Target, a YraN family protein from Senegalimassilia (possibly one domain of it): MVGIDTQHEAEGIAARFLTRHGYEIIARRWRCPSGTADIIARDSEELVFAGVAASRKAHPAARPVDSEKRARLESVAAAFTSRYDAECIPFRFDVVSVVIYDGSDRAMIRHHINALG

Starting binder, a 126-residue nanobody: EVQLVESGGGLVQAGDSLRLSCTASGRTSDTNTMAWFRQAPGKEREFVSVIIASLKITDYADSVRGRFSISADSAKNTVYLQMNSLKPEDTAVYYCAVPPPDAGLQARYERDVAHWGQGTQVTVSS

Modelled complex:
């Protein structure tokens, strides 16, 4: 588990990474009663709900996504698309892993496309 | 080097409607997300509305939700703010703004704005 400052730093790093790779950032920390989406972006054709996994360890452990977490993420996506009349736009769930190294401004970034399904 | 020019301000009575326009010129590649802010006398500039034109996704400050509507005409590089049921509290200078590209709908803070227009005065008398 990382602190909120590290998580927010990683989210900024991830958003800039996605922008550099041609993604359009639509929303950050988008909240609804079902939960929060860290980053919502667009990949030319799809909405991308990207979870940001922050770590200060060089080899972060994989974390399984159970059926309840998957269902919650689907509820967040449904809430977003309903709120902004975007139900006809296909969407997917990605993960962006960000490792932040102490004593350096460098970060290691891995983008896992379609990581939840 | 984008330039933003607002127009459509004026003096109206409470309950009236007014439509503001903001036309972008110069380097307009960064104008897919555009916002309106306003500043009343003696107050800080505050967020009013934002649009992501490519998706027609919009959001509003709670104080104007249901009364104001933002829209875009990308062919003319123009954003509009339709202001209905105006109240004396809406009296302000209204500014068009271009936020940074990674802000999205969270382009709510003036310190994050990359480009401002000159502003247009809206005065609502009681």
């Amino acid at each position: 588990m990382v602190g909120i400052d590290t998580q927010h730093e990683a989210e900024g790093i991830a958003a800039r990474f996605l922008t550099r790779h041609g993604y359009e950032i639509i929303a950050r920390r988008w909240r609804c009663p079902s939960g929060t989406a860290d980053i919502i972006a667009r990949d030319s054709e799809e909405l991308v709900f990207a979870g940001v996994a922050a770590s200060r360890k060089a080899h972060p452990a994989a974390r399984p996504v159970d059926s309840e977490k998957r269902a919650r993420l689907e509820s967040v996506a449904a809430a977003f698309t309903s709120r902004y009349d975007a139900e006809c736009i296909p969407f997917r769930f990605d993960v962006v892993s960000v490792v932040i190294y102490d004593g350096s401004d460098r970060a290691m970034i891995r983008h896992h496309i379609n990581a939840l399904g | 080097e984008v330039q933003l020019v607002e127009s459509g301000g004026g003096l109206v009575q409470a309950g009236d409607s007014l439509r503001l326009s903001c036309t972008a010129s110069g380097r307009t590649s960064d104008t897919n997300t555009m916002a309106w802010f306003r500043q009343a006398p003696g107050k800080e500039r505050e967020f009013v509305s934002v649009i992501i034109a490519s998706l027609k996704i919009t959001d509003y400050a709670d104080s104007v939700r249901g009364r104001f509507s933002i829209s875009a005409d990308s062919a003319k590089n123009t954003v509009y703010l339709q202001m209905n049921s105006l109240k004396p509290e809406d009296t302000a200078v209204y500014y068009c703004a271009v936020p940074p590209p990674d802000a999205g709908l969270q382009a709510r803070y003036e310190r994050d704005v990359a480009h401002w227009g000159q502003g247009t005065q809206v005065t609502v008398s009681s």

The site centred on the target's strand residues E24 to R28, with R42, E45, L47 and I89 nearby and a helix contributing F80, R83 and Y84. The nanobody met it with all three CDR loops. Numbering is sequential along each chain, not by an antibody scheme, and every substitution is in the binder. The structures and binding changes all came from computer predictions of each variant's interface, not from measurement.

Round 1 tried I52S in CDR2, where the isoleucine rested against the target's I26. Predicted binding was weaker. The serine formed a hydrogen bond with the target's E24, which apparently did not make up for the lost nonpolar contact.

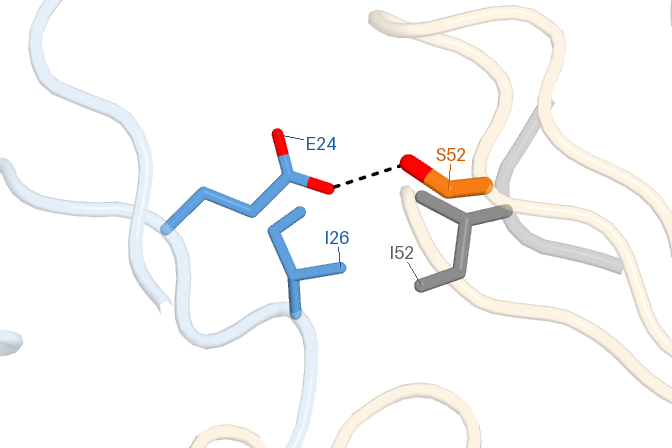
I52S near the target's E24 and I26, with the old side chain in gray, the new one in orange and target residues in blue. The close-ups each come from a single predicted structure, whose polar contacts are dashed; the text goes by what most predictions agree on, which may be fewer bonds.

Round 2 made L105I in CDR3. The leucine shared a backbone hydrogen bond with the target's I26 and lay against A27 and Y84. This variant was expected to be a stronger binder and became the running best. The isoleucine kept the backbone bond and Y84 while trading A27 for I26, so its earlier branch point may fit this nonpolar patch better. Polar contacts also rearranged, with the binder's T33 gaining a hydrogen bond to E24 and its D102 losing a salt bridge to R28.

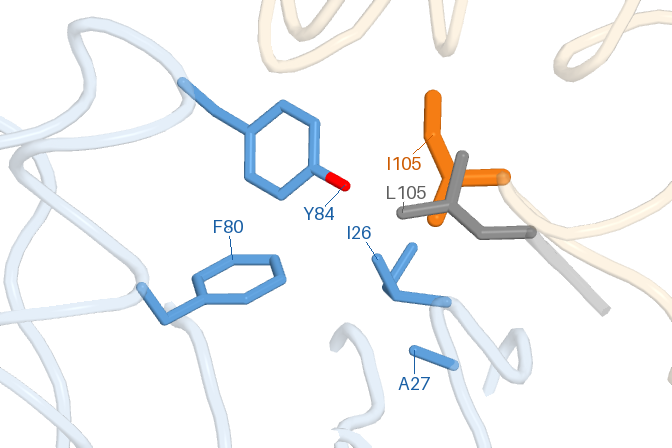
L105I beside the target's I26, A27, F80 and Y84.

Round 3 combined I52V with the reversion I105L. Both isoleucines had leaned on the target's I26, and I105 also touched Y84. The pair weakened predicted binding. The valine only grazed E24 and I26, and the leucine returned to A27, so thinner cover over I26 is a plausible cause, though the two effects cannot be separated.

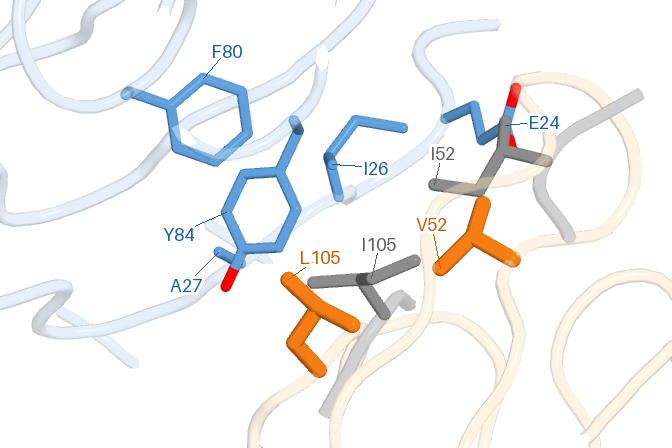
I52V and I105L with the target's E24, I26, A27, F80 and Y84.

In round 4, I52A alone shortened the side chain lying on the target's I26. The result was expected to be a weaker binder. The alanine made only a glancing contact with E24, and the binder's I57 lost A86 and I89. With these neighbours, the isoleucine's bulk seemed useful.

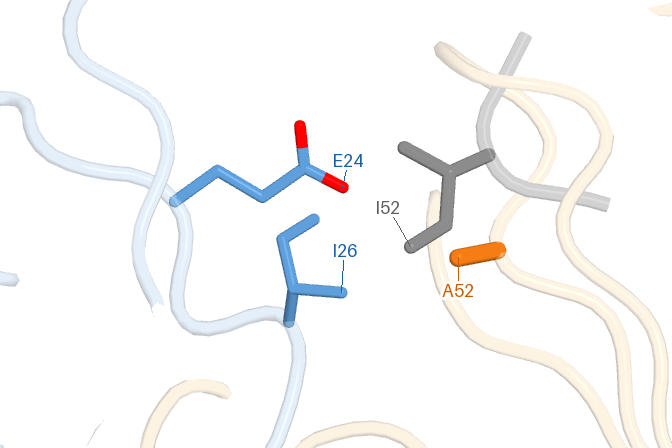
I52A near the target's E24 and I26.

Round 5 paired I52L with I105L, swapping both isoleucines on the target's I26 for their isomer. Predicted binding was much weaker. L52 still reached I26 and L105 again favoured A27, while the binder's T33 lost E24 and its L55 lost E45 and I89. Since size and hydrophobicity were unchanged, side-chain shape probably mattered.

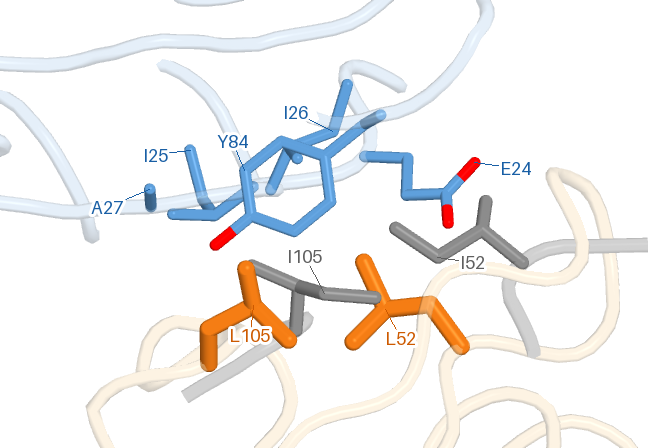
I52L and I105L among the target's E24, I25, I26, A27 and Y84.

Round 6 moved to CDR1 with N32K, replacing an asparagine that was hydrogen-bonded to the target's E24. Binding was predicted to be weaker. Despite their opposite charges, the lysine lay against E24 without forming a salt bridge, and the neighbouring T33 lost its bond to that glutamate too.

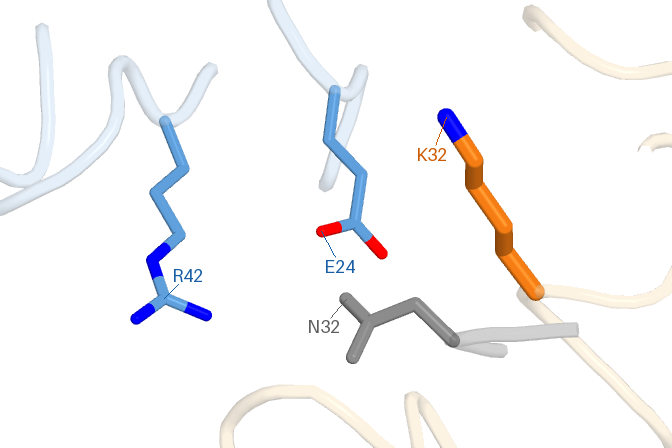
N32K beside the target's E24 and R42.

Round 7 tested T33R, at the other CDR1 residue bonded to the target's E24. This was expected to be a much weaker binder. The arginine bonded to the backbone of I25 instead, and the binder's L55 and I57 lost contacts. A long side chain may be unable to take over the threonine's short-range bond without disturbing CDR2.

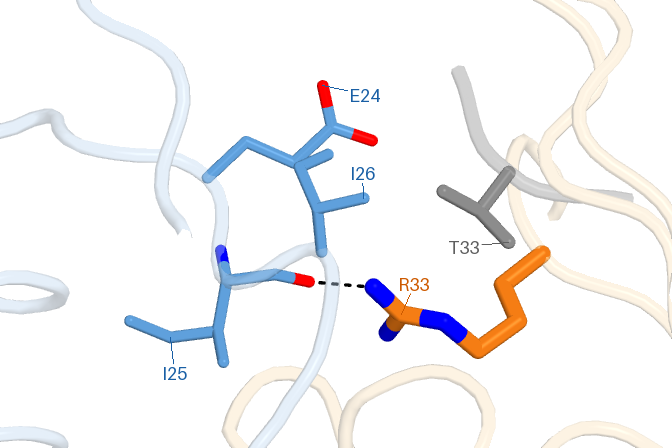
T33R with the target's E24, I25 and I26.

Round 8 brought T33V and S54H together. The threonine had a hydrogen bond to the target's E24, and the serine had one to R42. Predicted binding became much weaker. Neither new residue held a steady contact, and the binder's N32 also let go of E24. Valine resembles threonine but lacks the hydroxyl, which points to that bond, although the histidine could equally be responsible.

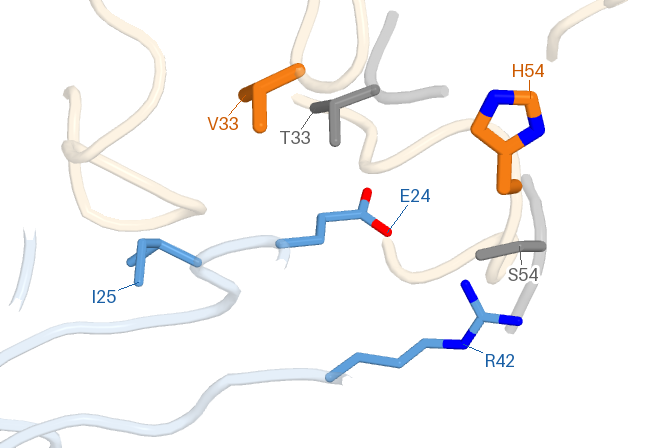
T33V and S54H near the target's E24, I25 and R42.

Round 9 joined I57T to I105P. The binder's I57 had nestled among the target's F80, Y84, A86 and I89, while I105 held I26 and Y84. The variant was expected to bind much more weakly, and no reliable bound arrangement emerged. Proline has no backbone NH to donate along a strand, and threonine offers less nonpolar surface, so either could have done the damage.

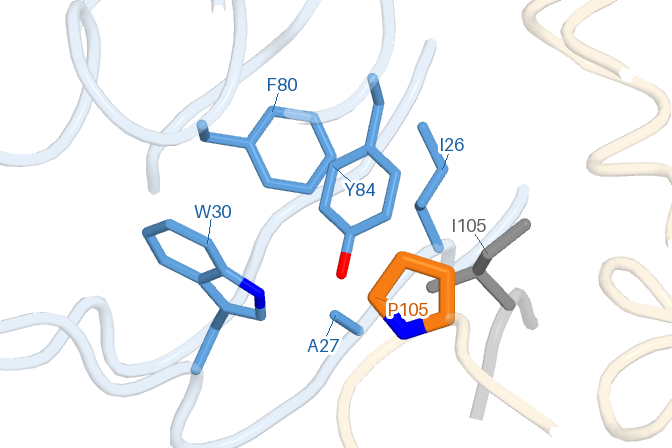
I105P with the target's I26, A27, W30, F80 and Y84.

Round 10 put I57Y by itself into that same cluster of target residues around F80 and Y84. Predicted binding was much weaker. The tyrosine touched Y84 and hydrogen-bonded to R83, but the whole nanobody shifted, and its N32 and T33 both lost E24. The ring was probably too large to fit in the original orientation.

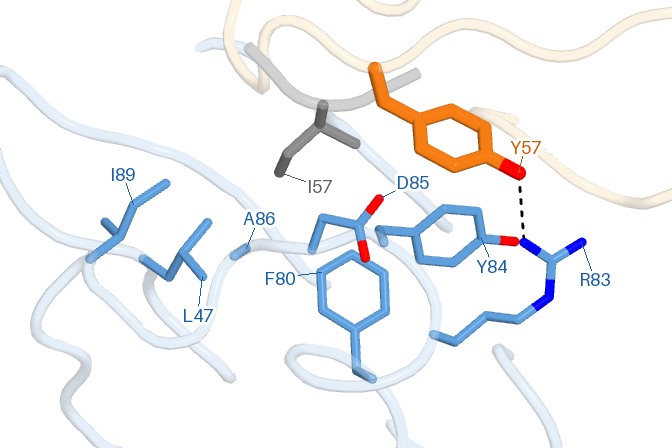
I57Y among the target's L47, F80, R83, Y84, A86 and I89.

Round 11 tried L55Y in CDR2, where the leucine contacted the target's I26, R42, E45, L47 and I89. The change was expected to make a much weaker binder. The model could not settle on a placement for it, so any explanation is tentative, but this partly nonpolar pocket may have had no room for a ring tipped with a hydroxyl.

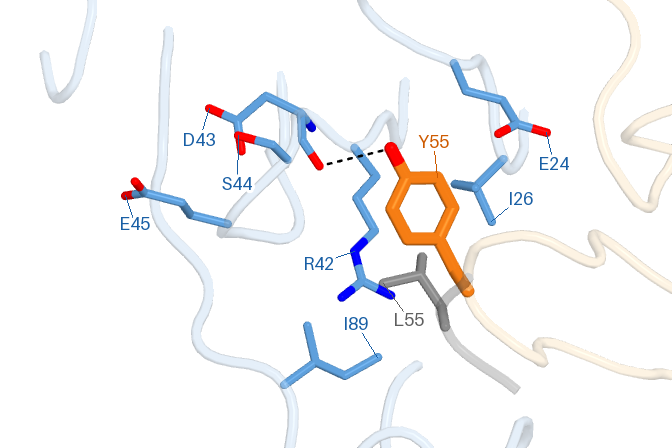
L55Y near the target's E24, I26, R42, E45 and I89.

Round 12 made S54V, exchanging the serine that hydrogen-bonded to the target's R42. Predicted binding was stronger, and the variant became the running best, carrying I105 and V54. The valine lay against R42 with no other contact changes. An arginine has a sizeable surface to pack against, and covering it may be worth more than an exposed hydrogen bond that competes with water.

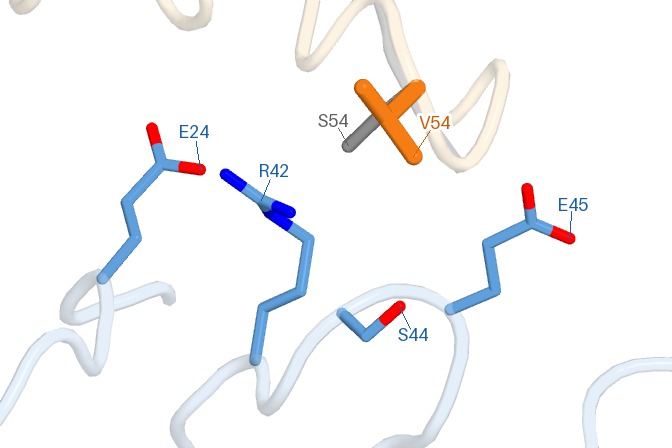
S54V with the target's E24, R42, S44 and E45.

Round 13 combined L55F with D102Q. The leucine sat among the target's R42, E45, L47 and I89, while the CDR3 aspartate touched I25 and had regained its salt bridge to R28. Predicted binding hardly moved, so neither was kept. The phenylalanine preserved the leucine's contacts and added E46, and the glutamine retained only I25. The pocket apparently could take a nonpolar ring here, although offsetting effects cannot be excluded.

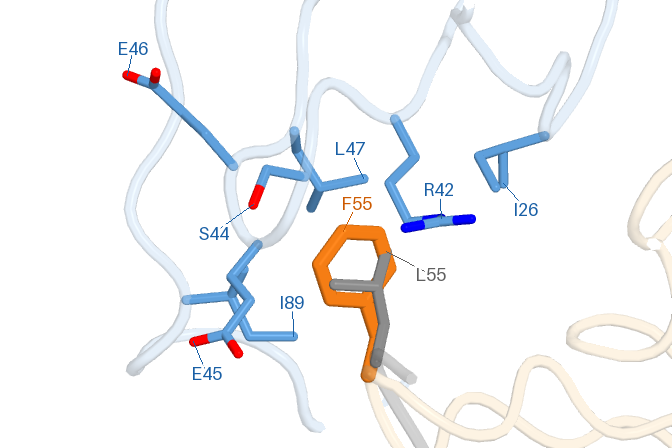
L55F among the target's I26, R42, E45, E46, L47 and I89.

Round 14 repeated N32K, now with V54 present. The asparagine both touched the target's E24 and hydrogen-bonded to it. This time the variant was expected to bind about as well as the running best, which stayed in place. The lysine again lay against E24, with its charge close to the like-charged R42. The binder's T33 did not lose its bond, which may explain the difference from round 6.

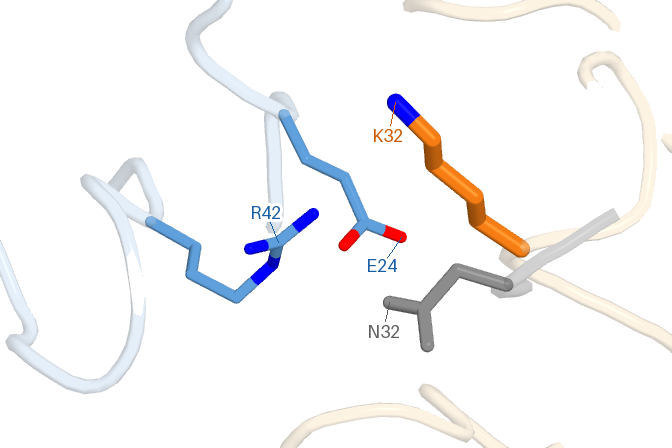
N32K in the V54 design, beside the target's E24 and R42.

Round 15 paired N32Y with I52A, replacing the asparagine on the target's E24 and the isoleucine on I26. The double variant was expected to be a stronger binder and took over as the running best. The tyrosine lay against E24 and bonded to it through its own backbone, while the alanine barely reached I26. The binder's T31 and the backbone of T33 gained bonds to E24, and its D30 met T19. CDR1 seems to have settled more closely around the glutamate. I52A had lowered predicted binding in round 4, but N32Y was never tried alone, so the gain belongs to the pair in this background.

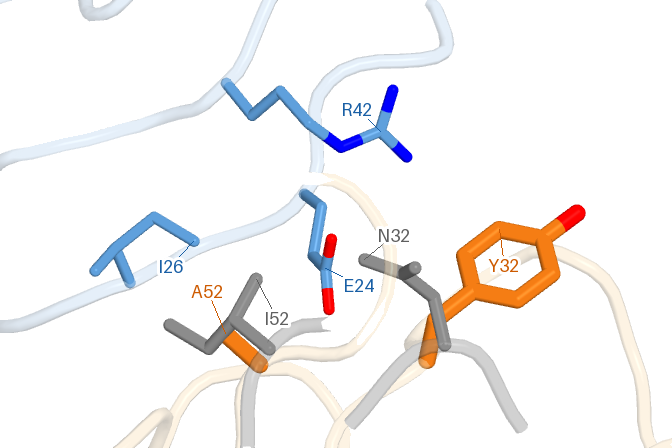
N32Y and I52A with the target's E24, I26 and R42.

Round 16 tested D102L, at the aspartate salt-bridged to the target's R28. Predicted binding was essentially unchanged, and the aspartate stayed. The leucine found A15 and R16 instead, while the binder's D30, T31 and Y32 each lost a contact. The new packing may have balanced those losses, and the salt bridge looked dispensable.

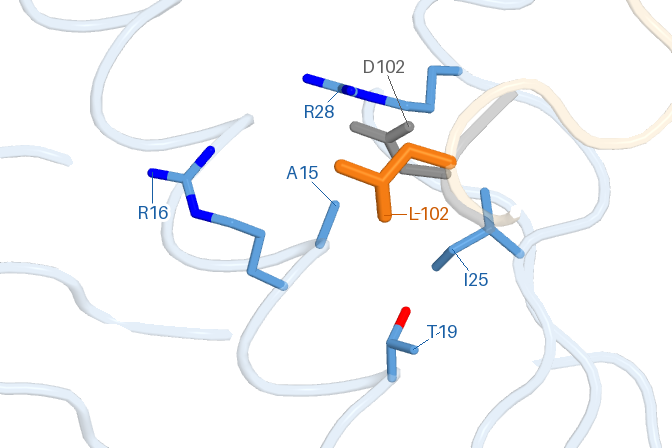
D102L near the target's A15, R16, T19, I25 and R28.

Round 17 combined L55D, in the pocket formed by the target's R42, E45, L47 and I89, with D102W at the R28 salt bridge. The result was expected to be a much weaker binder. D55 made a salt bridge with R42 but gave up the nonpolar contacts and sat near the negative E24. W102 lay on A15 and R16, with a backbone bond to R28, and CDR1 lost the same contacts as in round 16. Since position 102 had tolerated other residues, the charge at 55 is the likelier culprit, though it was not isolated.

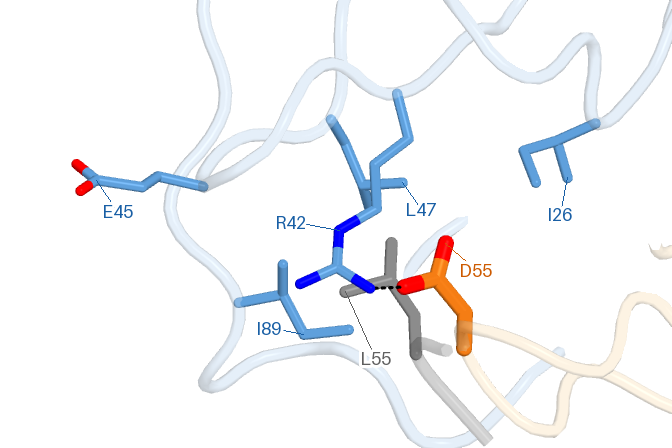
L55D with the target's I26, R42, E45, L47 and I89.

Round 18 made D30S in CDR1, where the aspartate touched the target's T19. Predicted binding stayed about level, and the substitution was not kept. The serine had no lasting contact, suggesting that this edge of the interface contributed little.

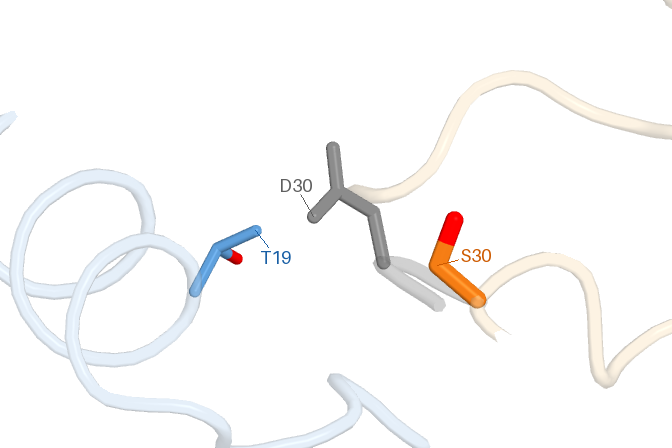
D30S near the target's T19.

The best design overall came from round 15 and carried N32Y, I52A, S54V and L105I. It was expected to be a much stronger binder than the start, with a confidently modelled interface.

Final sequence: EVQLVESGGGLVQAGDSLRLSCTASGRTSDTYTMAWFRQAPGKEREFVSVIAAVLKITDYADSVRGRFSISADSAKNTVYLQMNSLKPEDTAVYYCAVPPPDAGIQARYERDVAHWGQGTQVTVSS

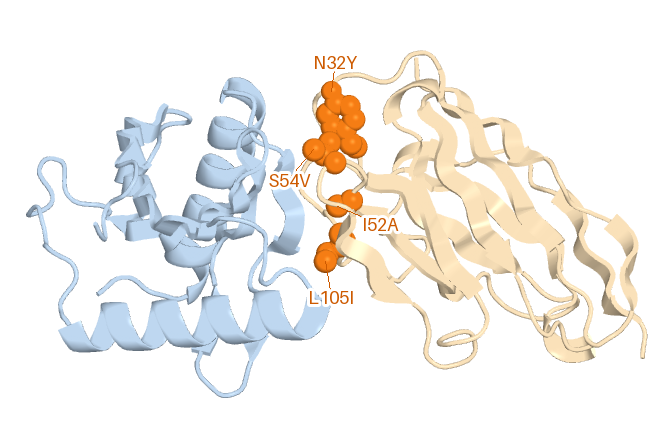
The final complex, with the target in pale blue, the binder in pale orange and the side chains that differ from the start as orange spheres.

For this target, the predictions favour hydrogen bonds around E24 combined with well-fitted nonpolar side chains. On the binder, that means T31, Y32 and T33 gathered at the glutamate, valine at 54 against R42, and leucine, or possibly phenylalanine, at 55 near L47 and I89. Isoleucine suits both 57, against Y84, and 105, where it covers I26, F80 and Y84 and keeps a backbone bond to the strand. Position 52 depends on its neighbours: isoleucine was preferred early, and alanine was favoured only alongside Y32 and V54. Positions 30 and 102 look permissive. The binder's D59 salt bridge to R83 and Q106 bond to the R28 backbone were present at both start and finish, but were never tested.

The predictions argue against arginine at 33 and tyrosine at 55 or 57, and show no benefit from lysine at 32. With less certainty, because they came in pairs, they also disfavour losing the hydroxyl at 33, histidine at 54, aspartate at 55, threonine at 57 and proline at 105.